# Designing a minibinder against a GIY-YIG nuclease family protein

Our target is a GIY-YIG nuclease family protein from Hyphomicrobiales, or possibly one domain of it. The site spans helices, loops and a short strand, and mixes hydrophobic side chains with several positive charges.

Here is the target: MYSKILNAPGELYLGSDRQTAIAQGGRHFRSAAKAVAFAMEHAAPVSLRGAMLRVGGQTFERKQIIHLHEAMVDGALDH

And here is our starting binder, 77 residues long: SKKKIKERIKEIKEYLENGKEDYEKKAKAYDEKLAKMAKEGFKDPEEARRVAKGYLDLAGKRFSLEDELEQLEEALQ

Co-folded model of the target and the binder:
Amino acid sequence: MYSKILNAPGELYLGSDRQTAIAQGGRHFRSAAKAVAFAMEHAAPVSLRGAMLRVGGQTFERKQIIHLHEAMVDGALDH
Amino acid sequence: SKKKIKERIKEIKEYLENGKEDYEKKAKAYDEKLAKMAKEGFKDPEEARRVAKGYLDLAGKRFSLEDELEQLEEALQ
């Protein structure tokens, strides 16, 4: 259920590959929605290649982060 | 207290406005540098990591303050 995931705290790792993203350290966000918005607004494509978002023990990679963002946009428009 | 919330809102708004032009110059420089490095195929991957992280740290600070501002304004309602 996307709303539970998007409202939960998340930690976002960005970098050109997974090792680089982890080495650069996580960025904490009070909600995964904020983390996804930050990634889509500010991460260059190279920084998304190794992206990892951790929410409640789940891990979301680049394609999944993009999919979450699409769901956020679609949900906003359905109102 | 609402007095402290209003004071923090003012502080954040002033910080964001006072630093806006400097932020925009730096963000543009980072974008241009990353675009050049990507066009060249990222031949120096450690430099690419440093530049990308530098931009994210810059953007992250402003993003965090904007998020705090949103929370504070919500708390006044």
């Amino acid at each position: 259920m996307y709303s539970k995931i998007l409202n939960a705290p998340g930690e976002l790792y960005l970098g050109s590959d997974r090792q680089t993203a982890i080495a650069q350290g996580g960025r904490h966000f009070r909600s995964a929605a904020k983390a996804v918005a930050f990634a889509m607004e500010h991460a260059a494509p190279v920084s998304l290649r190794g992206a990892m978002l951790r929410v409640g023990g789940q891990t979301f990679e680049r394609k999944q982060i993009i999919h979450l963002h699409e769901a956020m946009v679609d949900g906003a428009l359905d109102h | 207290s609402k007095k402290k919330i209003k004071e923090r809102i003012k502080e954040i708004k002033e910080y964001l406005e006072n630093g806006k032009e400097d932020y925009e110059k730096k963000a543009k420089a980072y974008d241009e540098k990353l675009a050049k490095m990507a066009k060249e195929g990222f031949k120096d991957p450690e430099e690419a990591r440093r530049v990308a992280k530098g931009y994210l740290d810059l953007a992250g600070k402003r993003f965090s303050l904007e998020d705090e501002l949103e929370q504070l304004e919500e708390a006044l309602q």

The binder meets the target mainly through its second helix. Its L56 and F63 lie against target F38 and nearby residues, while its D57, D67 and E70 form salt bridges with the target's basic trio, R27, R30 and K34.

All the structures and binding changes we discuss are computed, and none is measured. Each candidate makes one or more swaps in the best design so far, which we call the reference.

1. We begin with K53M, at a binder lysine that rests against target Q24. The prediction is essentially no change from the reference, so we keep the lysine. Methionine still meets Q24 and also reaches target L14, but that extra hydrophobic contact apparently adds little.

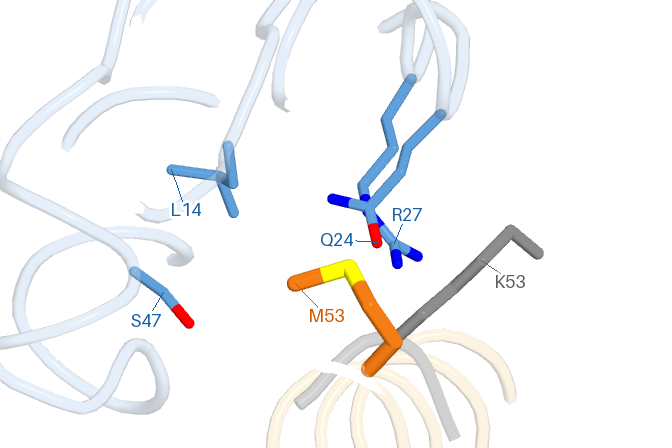
K53M near target L14, Q24, R27 and S47, with the old side chain gray, the new one orange and target residues blue. The close-ups each come from a single predicted structure, whose polar contacts are dashed; only those that persist from model to model count as bonds in the text.

2. Next is Y55T/D67Q. Binder Y55 packs against target H42 and hydrogen-bonds to it, while D67 forms salt bridges with target R30 and K34. Predicted binding is about the same, and the reference stands. T55 only grazes H42, and binder F63 loses target A37. However, Q67 hydrogen-bonds to the target backbone at H28 and R30, and binder E74 gains a salt bridge to R30, so gains may offset losses.

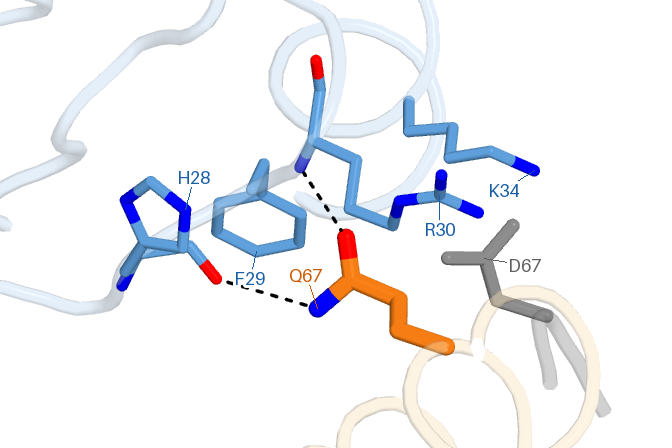
D67Q beside target H28, F29, R30 and K34.

3. A52T/D57L replaces an alanine that just brushes target S47 and an aspartate paired with target R27. Modelled engagement wanes, and we take neither swap. The binder cannot be placed with confidence. Losing the salt bridge is a plausible cause, though we cannot separate it from the added bulk of threonine.

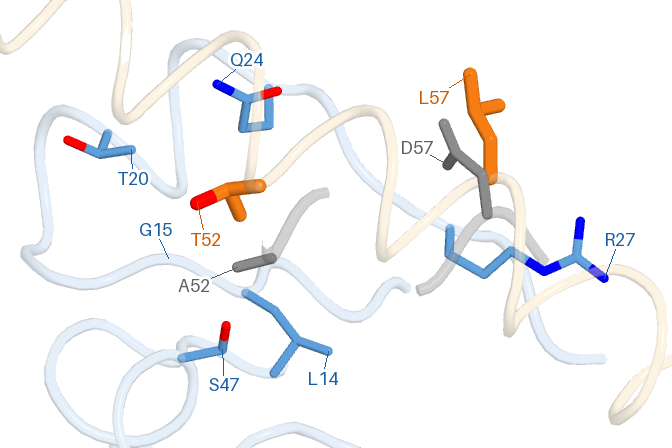
A52T/D57L among target residues including L14, Q24, R27 and S47.

4. Now consider F63I, at a binder ring nestled among target F29, K34, A37 and F38. This variant is predicted to lose affinity, so F63 stays. We have no reliable structure, but the shorter, branched isoleucine probably cannot cover the surface that a flat ring does.

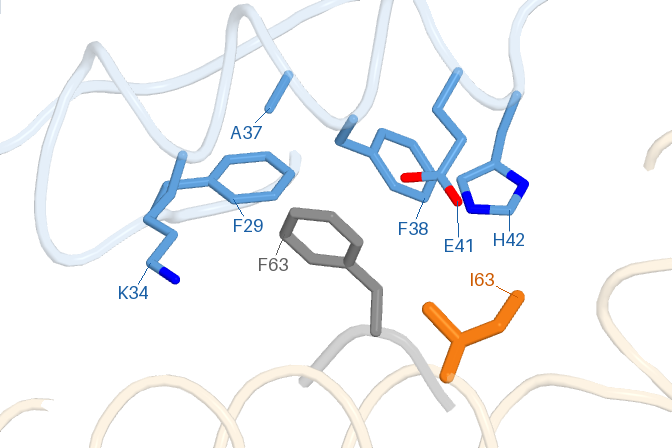
F63I overlaid on the reference pose, near target F29, K34, A37 and F38.

5. D57Q/G60A changes the aspartate paired with target R27, along with a glycine that hardly reaches target F38. Engagement likely fades, according to the prediction, and we leave both swaps behind. The arrangement of the complex is uncertain. Removing the charge at position 57 is again a suspect, but the alanine could also contribute.

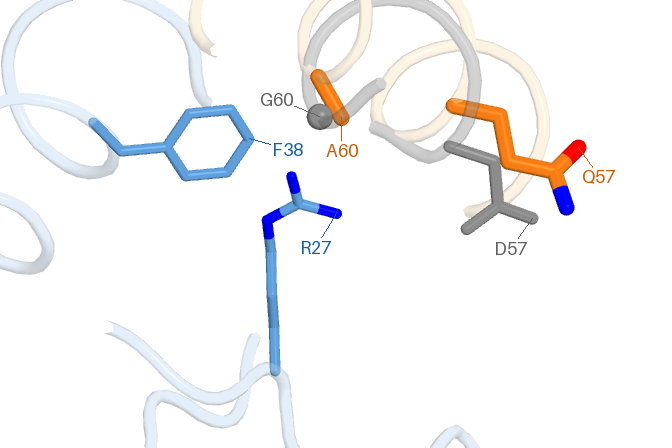
D57Q/G60A near target R27 and F38.

6. E70Y puts tyrosine where a binder glutamate forms a salt bridge with target K34. This is expected to weaken the complex, and we retain E70. We cannot say where the tyrosine settles, but a neutral ring is presumably a poor substitute for a negative charge beside that lysine.

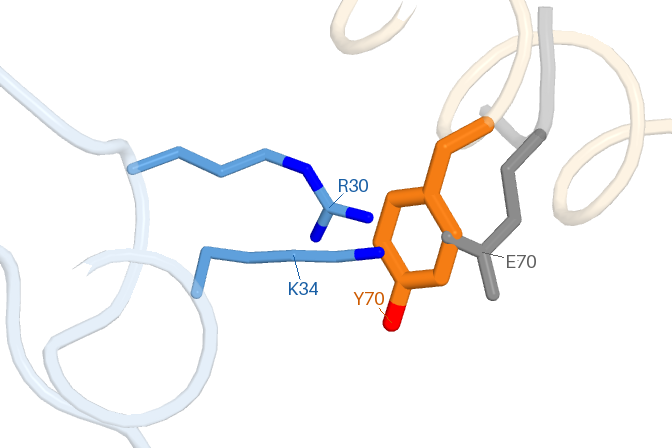
E70Y overlaid on the reference pose, near target R30 and K34.

7. Now D67Q comes alone, at the aspartate bridging target R30 and K34. The prediction is a regression from the reference, so D67 stays. No dependable pose emerges, though the lost charge is a likely cost. Recall that this swap was tolerated alongside Y55T. Its effect seems to depend on context, and the contacts do not tell us why.

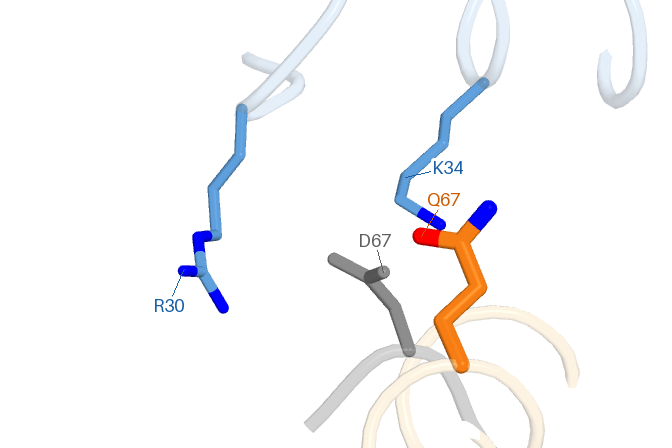
D67Q near target R30 and K34.

8. G60Q places glutamine at the binder glycine that skims target F38. Predicted binding is far stronger, and this becomes our reference. Q60 lies against target R27, F29 and F38, and hydrogen-bonds to R27 and the backbone of H28. It probably fills a space that glycine leaves empty, with its carbon chain supplying packing and its amide finding polar partners.

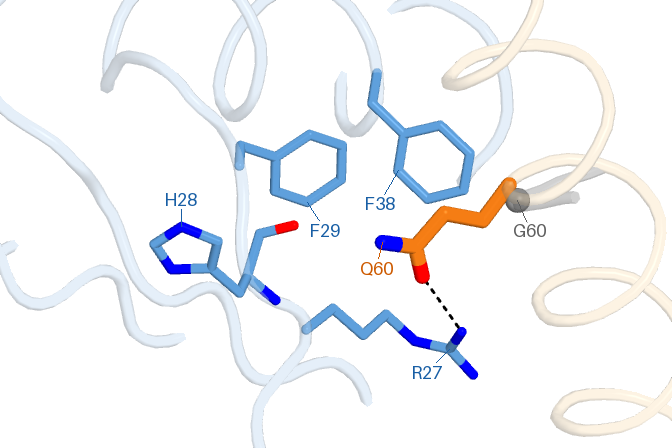
G60Q beside target R27, H28, F29 and F38.

9. K10E/Q60G changes a first-helix lysine with no lasting target contact, and returns glycine to the position facing target R27, H28, F29 and F38. Modelled engagement wanes sharply, so we keep the reference. The glutamine's hydrogen bonds and most of its packing vanish, and binder A59 loses F38, although L56 picks up target A43. K10E is not tested alone, but the previous candidate points to position 60 as the cause.

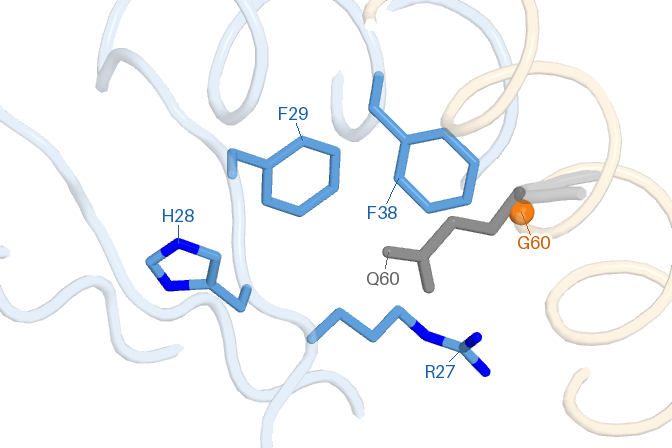
Q60G beside target R27, H28, F29 and F38.

10. In R49S/F63M, the arginine is by now only in glancing contact with target T20 and Q24, while the phenylalanine covers target F29, K34, A37 and F38. The variant is predicted to lose affinity, and we set it aside. S49 makes a backbone hydrogen bond with Q24, but M63 keeps only K34 and F38, and binder E70 loses its salt bridge to K34. As with isoleucine, the missing ring may be responsible, though two swaps are in play.

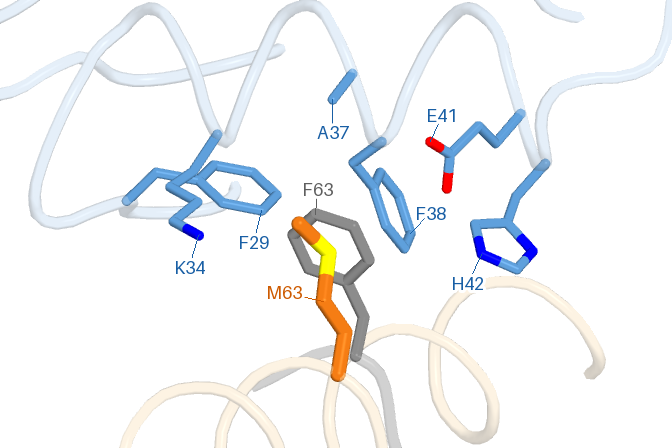
F63M among target residues including F29, K34, A37 and F38.

11. F42L alters a binder loop residue that touches target V46 in the starting design but has no stable contact in this reference. Computed engagement remains about steady, and F42 stays. Leucine finds no regular partner either, which may be why so little changes.

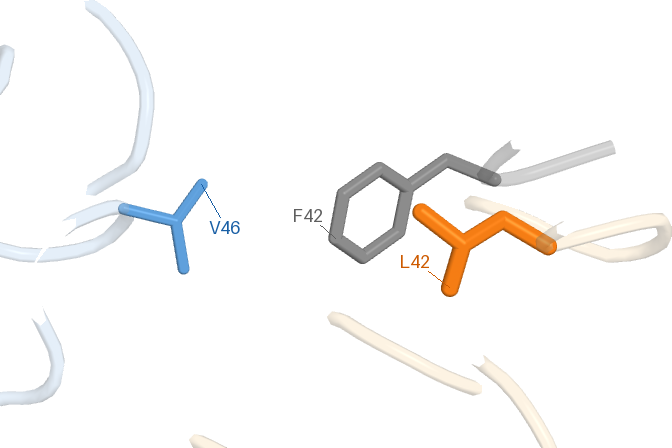
F42L shown with target V46.

12. A48V/R49A changes neighbours in the second helix: an alanine without a consistent contact, and the arginine grazing target T20 and Q24. The pair is expected to strengthen the complex, and we carry both forward. V48 packs against target V46, A49 makes a backbone hydrogen bond with Q24, and binder D67 gains packing with target R30, although Q60 loses its bond to the target H28 backbone. The new hydrophobic contact is a plausible benefit, but neither swap can be credited alone.

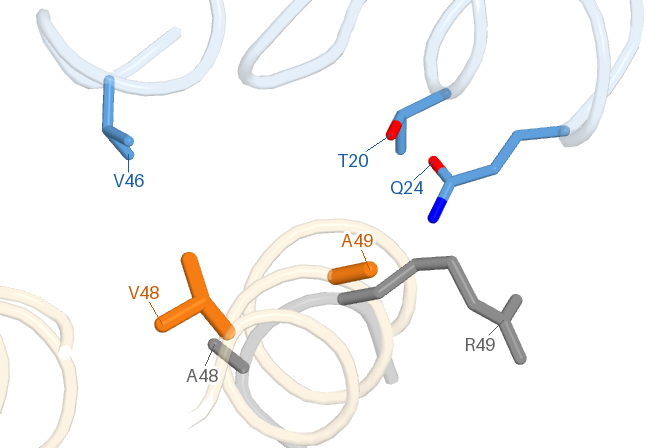
A48V/R49A near target T20, Q24 and V46.

13. Next comes F42I/Q60H. In this reference, binder F42 touches target V46 again, and Q60 sits against target R27, F29 and F38. The prediction is a regression, so we adopt neither swap. I42 does not hold on to V46, while H60 keeps the glutamine's partners, including the hydrogen bond to R27. The cost could lie in the lost loop contact or in a poorer fit of the rigid histidine ring.

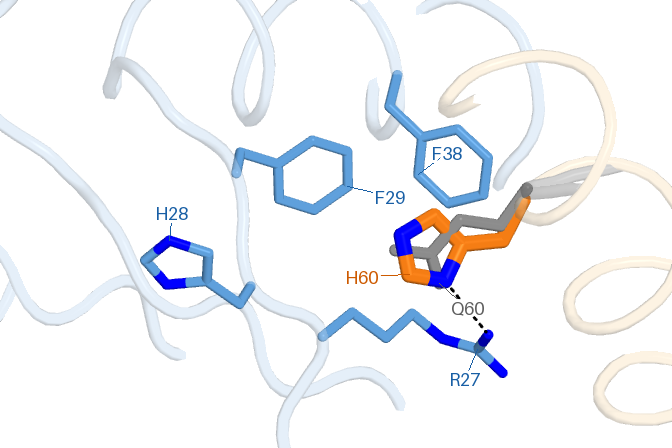
Q60H beside target R27, H28, F29 and F38.

14. A38E replaces a first-helix alanine that has no persistent contact with the target. Predicted binding is about the same, and the reference stands. The glutamate also stays out of the interface, which probably explains this. Binder D67 loses its packing against target R30 at no evident cost.

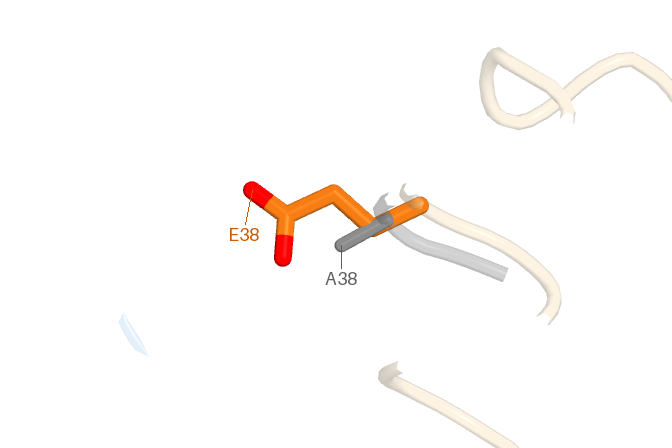
A38E on the binder, with no target residue close enough to draw.

15. F42Q/L56V changes the loop ring on target V46 and the leucine lying among target L14, F38, H42 and A43. Modelled engagement falls steeply, and we keep both original residues. Q42 loses V46. V56 touches target L14, R27 and F38 but misses H42 and A43, while binder Y55 lets go of H42 and F63 loses target A37. A shorter side chain at 56 may unsettle the centre of the interface, though the loop swap could share the blame.

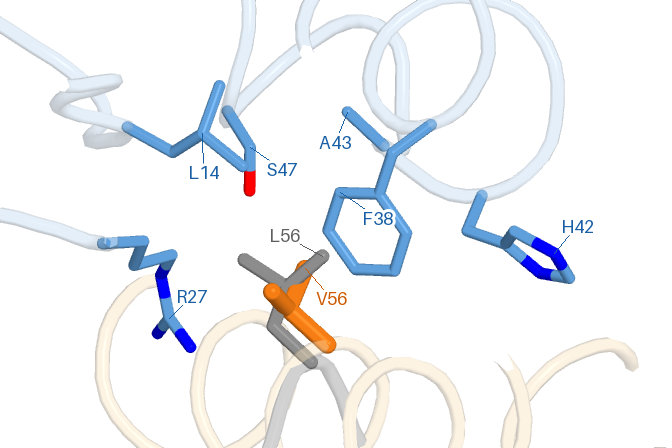
L56V among target residues including L14, R27, F38, H42 and A43.

16. A49H/Q71E replaces the alanine that makes a backbone hydrogen bond with target Q24, and a glutamine resting on target R30. This variant is predicted to lose affinity, so the reference holds. H49 keeps the backbone bond, adds a hydrogen bond to target S16 and meets target T20. E71 scarcely reaches R30, despite their opposite charges. That loss may outweigh the gains, but the contacts do not settle it.

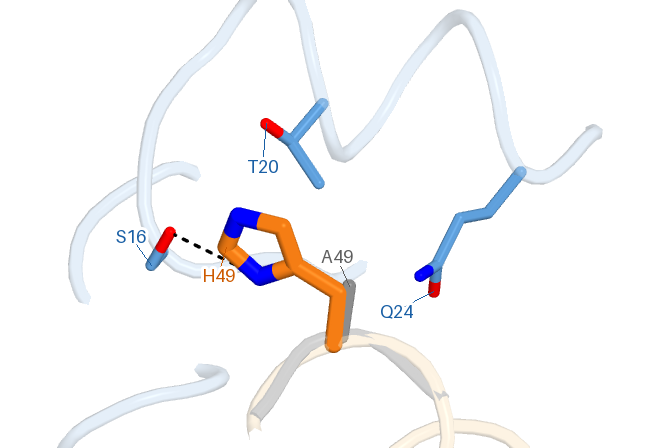
A49H near target S16, T20 and Q24.

Our best design is therefore candidate 12, which carries A48V/R49A/G60Q. It is predicted to bind far better than the starting design, and its interface is modelled with confidence.

Here is its sequence: SKKKIKERIKEIKEYLENGKEDYEKKAKAYDEKLAKMAKEGFKDPEEVARVAKGYLDLAQKRFSLEDELEQLEEALQ

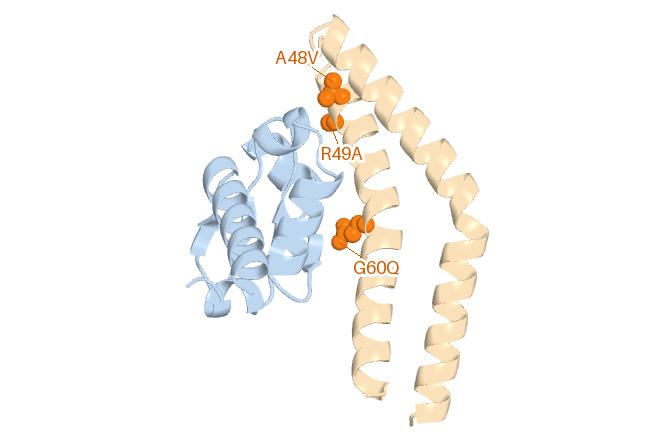
The final complex, with the target pale blue, the binder pale orange and the side chains changed by A48V/R49A/G60Q as orange spheres.

So what does this target want? The predictions favor a helix laid across the patch around target F38. The clearest preference is for glutamine at binder position 60, long enough to pack against target F29 and F38 and polar enough to hydrogen-bond to R27. Around it, they favor an aromatic ring at 63 and probably the reach of leucine at 56. Acidic side chains at 67 and 70, and probably 57, suit target R30, K34 and R27. Near target V46 and Q24, they favor valine at 48 together with alanine at 49, possibly helped by phenylalanine at 42.

The predictions argue against leaving glycine at 60, trimming the central hydrophobic side chains or neutralizing those acids. They also caution us against trusting an added contact by itself, since methionine at 53 reaches more of the target with no predicted gain.